Scientist: What is the target?

Colleague: Phytoene synthase from Hypericibacter terrae, possibly just one domain of it. Enzymes of this family make the precursor of carotenoids.

Scientist: And where does our 63-residue, three-helix minibinder sit?

Colleague: On a mostly helical, largely hydrophobic surface dotted with arginines. The structures and outcomes are all computed, and none has been checked by experiment.

Scientist: The target sequence is: MHGLFERLIDAREQDLDGEAPADMPALLRYAEGSSAALTWLALESLDGETGRRPAAVEAGRRLGAAWALTGLLRAVPYHASRRQLHLPADLLSRHGVRSEDVLELRRPAGLPAVVREVAVEAASQLRAAREVAKGLPRQLLPALLPGTLAGLYLKRLERAGFDPYAAAVQDAPPGRIWRLTLSNLLGRF

The starting binder is: MSEKAREIIEAAIEVYKLNRKAGLSPEVAAFNARAIVEYFVPPSPEMFEILDAVLERIEEIES

Each variant is built on the incumbent, the best design so far. What happens with Lys4Arg in the binder's first helix and Leu55Asp in its third?

Colleague: The variant scores about level with the start and is not kept. Lys4 only grazes the target, whereas arginine hydrogen-bonds to the backbone of target Pro173. Asp55 gives up leucine's contact with target Phe5. The effects may cancel, or both may be small.

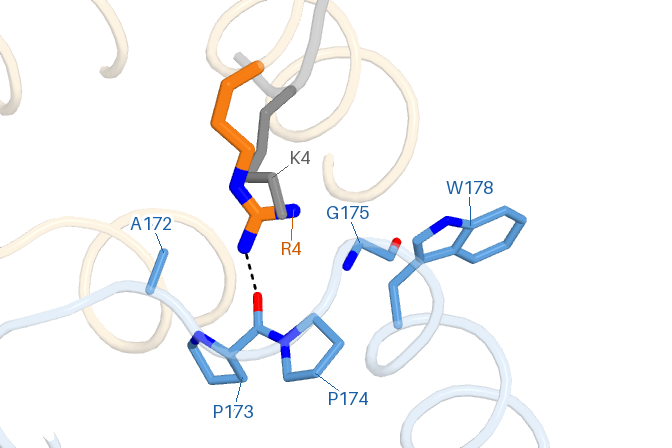
Lys4Arg near target Pro173 and Trp178, with the old side chain gray, the new one orange and target residues blue. Dashes in these pictures mark polar contacts in a single prediction; the description keeps to bonds found in a majority of the models.

Scientist: What about Phe48Leu with Glu59Tyr, both in the third helix?

Colleague: That pair is expected to reduce affinity. Tyr59 adds hydrogen bonds to target His2 and touches Met1, but Leu48 loses the contact phenylalanine makes with target Tyr78. Losing that aromatic pairing may be the cost, though neither mutation is isolated.

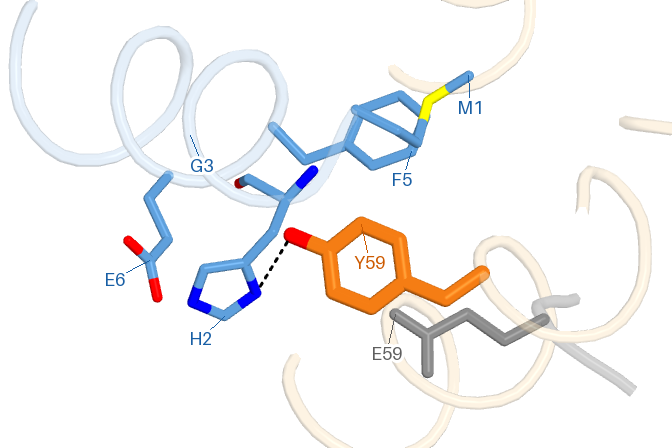
Glu59Tyr beside target Met1 and His2.

Scientist: And Ala35Phe in the second helix, with Glu59Ser?

Colleague: It falls far behind in the prediction, with no reliable placement of the binder. Ala35 lies against target Trp67, where a phenyl ring plausibly has no room. Removing the glutamate that touches target His2 could also contribute.

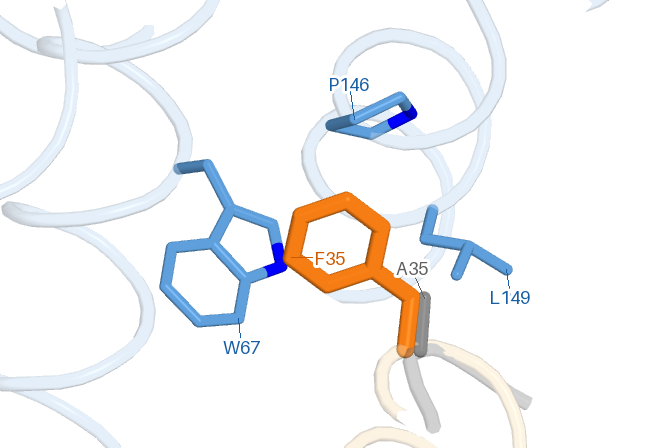
Ala35Phe with target Trp67, Pro146 and Leu149.

Scientist: How does Tyr39Leu, also in the second helix, fare alone?

Colleague: It scores far below the incumbent, and the binding arrangement becomes uncertain. Tyrosine nestles among target Leu149, Leu152, Tyr153 and Arg156. Leucine is hydrophobic too, so the site seems to need more, perhaps the ring's reach or its hydroxyl.

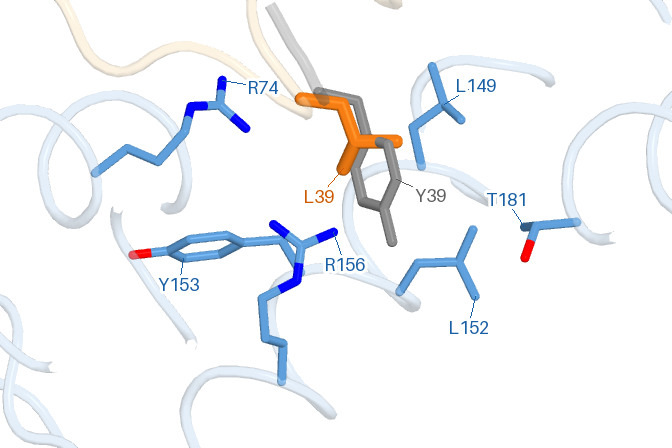
Tyr39Leu among target Leu149, Leu152, Tyr153 and Arg156.

Scientist: Suppose we make Tyr39Phe, with Phe31Trp in the same helix?

Colleague: The modelled interaction gets much weaker. Phe39 keeps target Leu149 and Leu152 and gains a backbone hydrogen bond to Arg74, but loses Tyr153 and Arg156. Trp31, despite its size, loses target Leu41 and Trp67. The missing hydroxyl, the bulkier ring or both could be responsible.

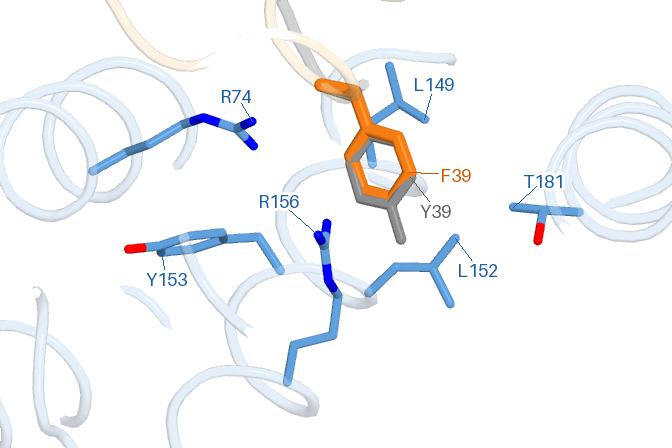
Tyr39Phe with target Arg74, Leu149, Leu152 and Tyr153.

Scientist: What of Ala30Ile in the second helix, with Leu55Val?

Colleague: Predicted affinity hardly moves, so the incumbent stays. Both positions still touch target Phe5, and Ile30 also reaches Met1. This patch appears to tolerate different aliphatic sizes.

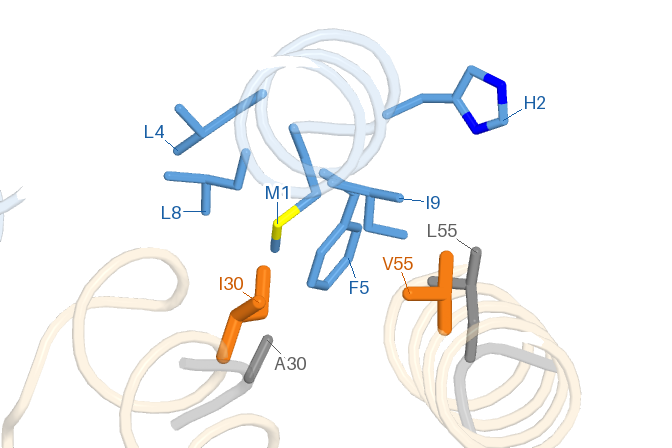
Ala30Ile and Leu55Val around target Met1 and Phe5.

Scientist: And Phe31Leu by itself?

Colleague: It comes out behind in the prediction. Phenylalanine spans target Leu8, Leu38, Leu41, Trp67 and Pro146, while leucine retains only Leu38. Tryptophan also loses contacts here, which suggests a pocket suited to phenylalanine's shape.

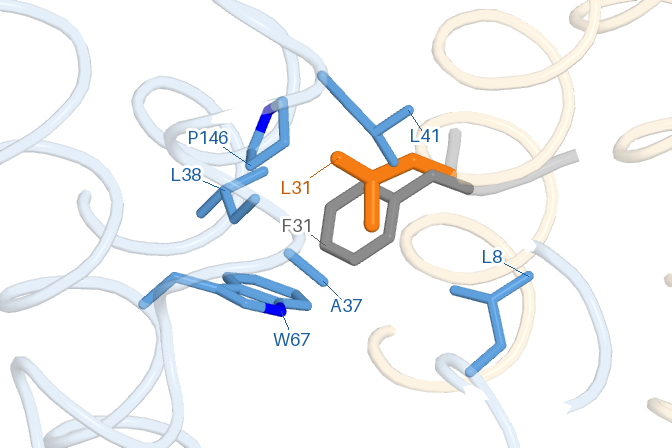
Phe31Leu among target Leu8, Leu38, Leu41, Trp67 and Pro146.

Scientist: What does reversing a charge in the first helix, Glu14Lys, do?

Colleague: The modelled interaction is essentially unchanged, and glutamate stays. Either residue rests against target Leu186, probably through its hydrocarbon stem, leaving the charge little role.

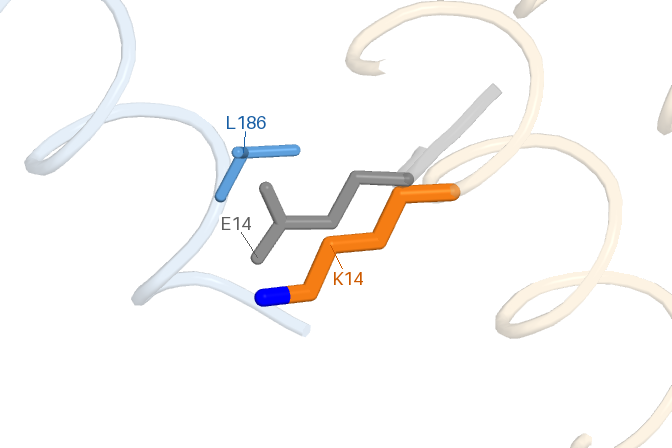
Glu14Lys beside target Leu186.

Scientist: Further along that helix, how about Asn19Ser?

Colleague: It is expected to enhance affinity and becomes the incumbent. Asparagine presses against target Phe189, which serine only brushes, and binder Ala35 gains contact with target Pro146. A smaller side chain may let the binder settle better, but other contacts disappear, so the explanation is tentative.

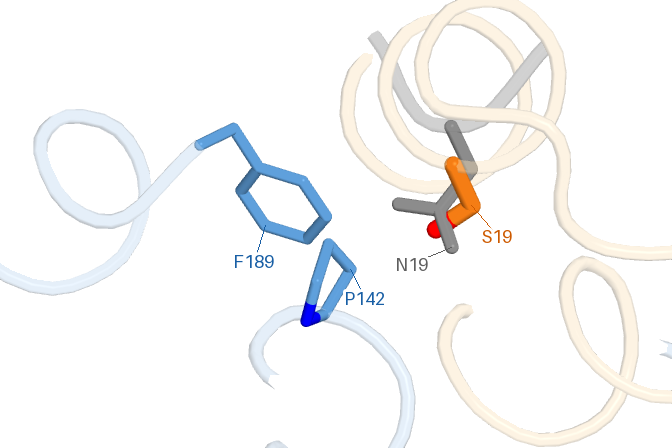
Asn19Ser near target Pro142 and Phe189.

Scientist: With Ser19 in place, what does Phe48Tyr do?

Colleague: It ties with the incumbent in the prediction and is set aside. The ring keeps target Tyr78 and adds Ile9 and a hydrogen bond to Glu13. An exposed hydrogen bond may merely replace one with water.

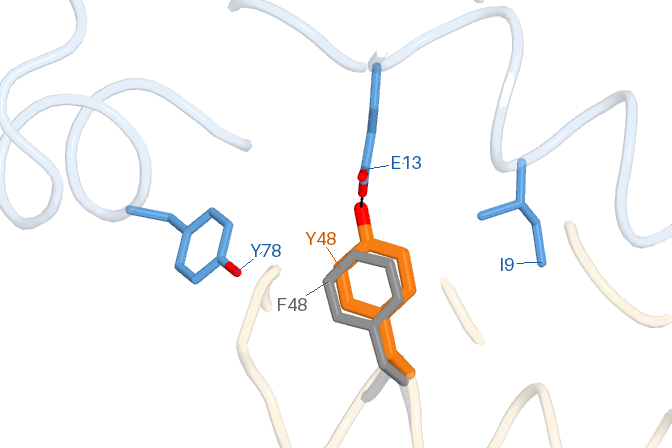
Phe48Tyr with target Ile9, Glu13 and Tyr78.

Scientist: And Leu18Tyr in the first helix, with Tyr39Lys?

Colleague: Predicted affinity drops sharply. Position 18 trades target Phe189 for Leu186. Lys39 keeps only target Leu149, losing Leu152, Tyr153 and a backbone hydrogen bond to Arg156. A positive charge probably suits that hydrophobic, arginine-flanked site poorly, although Tyr18 may share the blame.

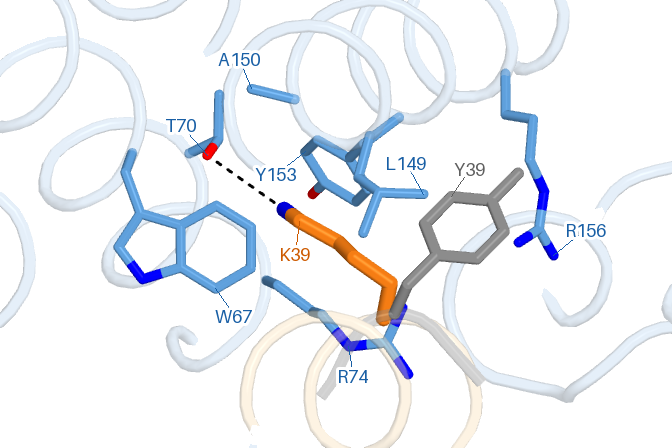
Tyr39Lys near target Arg74, Leu149, Tyr153 and Arg156.

Scientist: What about Ser19Thr combined with Leu55Asp?

Colleague: This variant scores above the incumbent, and both mutations carry forward. Threonine, like serine, only skims target Phe189. Asp55 leaves target Phe5 and lightly touches His2, while binder Phe40 picks up target Thr181. These contacts don't clearly explain the gain. Leu55Asp also appears in the level variant with Lys4Arg, but that different background can't settle which mutation helps here.

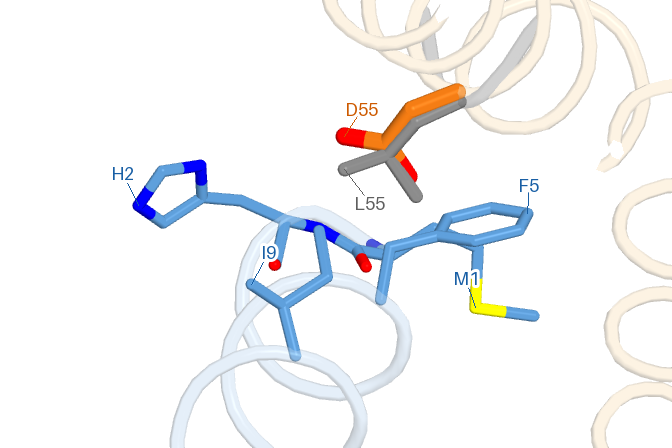
Leu55Asp near target His2 and Phe5.

Scientist: Does Phe48Tyr behave differently alongside Thr19 and Asp55?

Colleague: It again scores about even, so phenylalanine stays. Tyrosine touches just target Tyr78 here, without the Glu13 hydrogen bond. The ring common to both residues seems to be what counts.

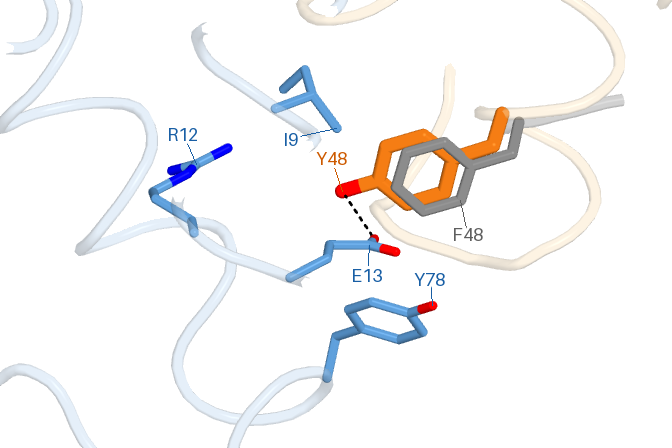
Phe48Tyr with target Glu13 and Tyr78.

Scientist: And Arg34Ser in the second helix?

Colleague: Expected affinity stays much the same, and the mutation is not adopted. Arginine lies against target Phe5, while serine makes no lasting contact, so that interaction looks dispensable.

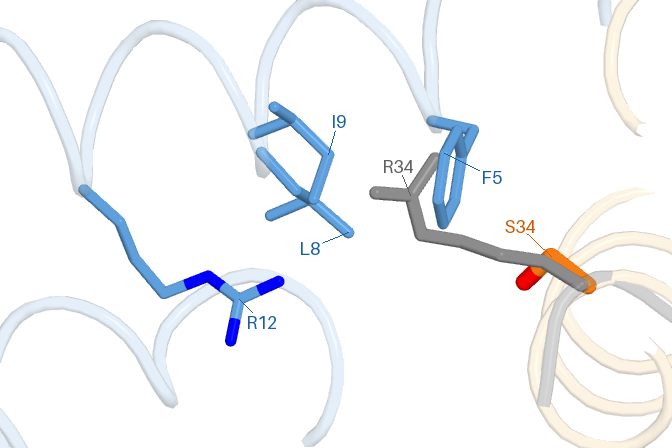
Arg34Ser near target Phe5, Leu8 and Arg12.

Scientist: What happens with Ala11Phe in the first helix and Asn32Leu in the second?

Colleague: The pair comes out far behind in the prediction. Phe11 touches target Leu182, as alanine does. Leu32 keeps target Leu145 and adds Pro146, but cannot make asparagine's hydrogen bond to the Pro142 backbone. The binder shifts, losing contacts with target Trp178 and Ala143. Crowding at 11, the lost bond or both may be the cause.

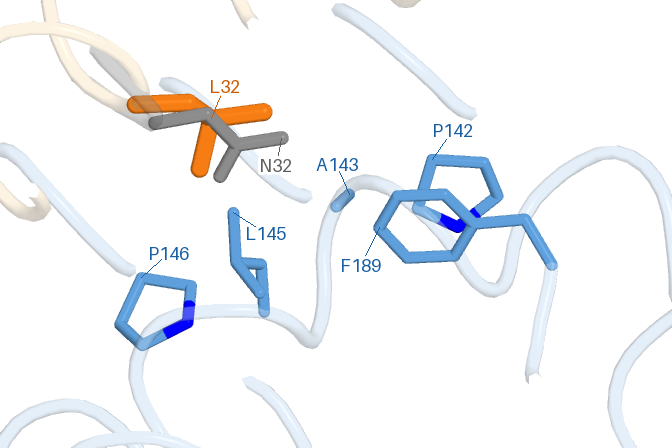
Asn32Leu with target Pro142, Leu145 and Pro146.

Scientist: And Asn32Asp, with Pro42Glu in the loop after the second helix?

Colleague: That is expected to reduce affinity greatly. Aspartate still touches target Leu145, but has no amide to donate a hydrogen bond to the Pro142 backbone. Glu42 largely loses proline's contact with target Gln170 and may loosen the loop. Both variants at 32 lose the same bond, which suggests it matters, though each carries a second mutation.

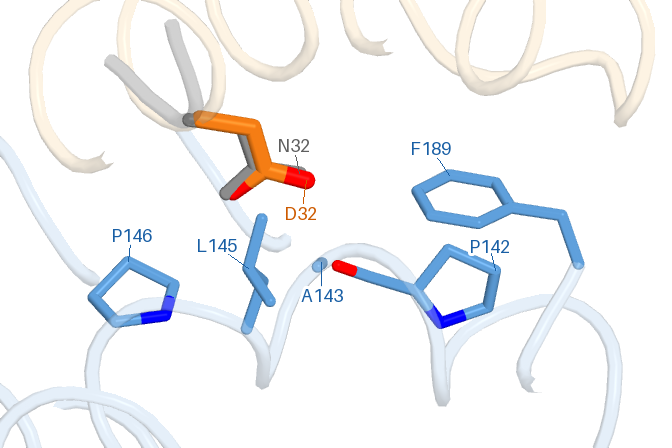
Asn32Asp with target Pro142 and Leu145.

Scientist: Which design is best overall?

Colleague: The one differing from the start by Asn19Thr and Leu55Asp. It scores far above the starting binder, and its interface is modelled with confidence.

Its sequence is: MSEKAREIIEAAIEVYKLTRKAGLSPEVAAFNARAIVEYFVPPSPEMFEILDAVDERIEEIES

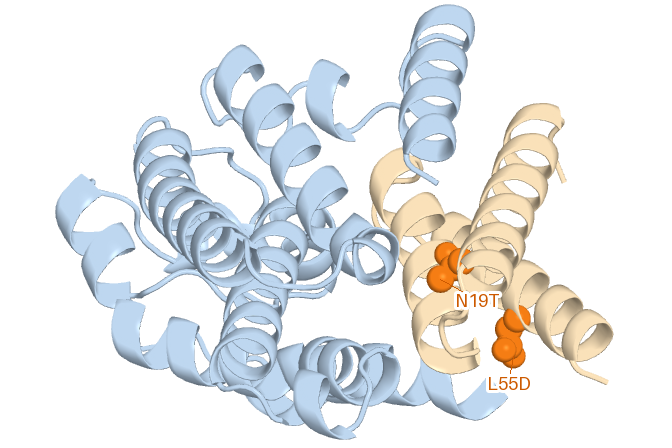
The final complex, with the target pale blue, the binder pale orange and the side chains that differ from the start as orange spheres.

Scientist: So what does this target want from a binder?

Colleague: The predictions favor a closely fitted second helix. The clearest needs are tyrosine at binder position 39, against target Leu149, Leu152 and Tyr153, and phenylalanine at 31, among target Leu38, Trp67 and Pro146. Paired mutations suggest, less firmly, keeping Asn32 as a donor to the target's Pro142 backbone, small residues at 11 and 35, and Pro42 in the loop. Binder Phe40 also lies against target Trp178 and its neighbors, though it is never varied.

Toward the edges, the predictions favor an aromatic ring at 48, beside target Tyr78, and a small hydroxyl-bearing residue at 19, near target Phe189. Positions 14, 34 and 55 seem tolerant. The things to avoid are shrinking the central aromatics, adding bulk at snug positions, and putting charge at 32 or 39. Extra hydrogen bonds at the rim bring no evident predicted gain.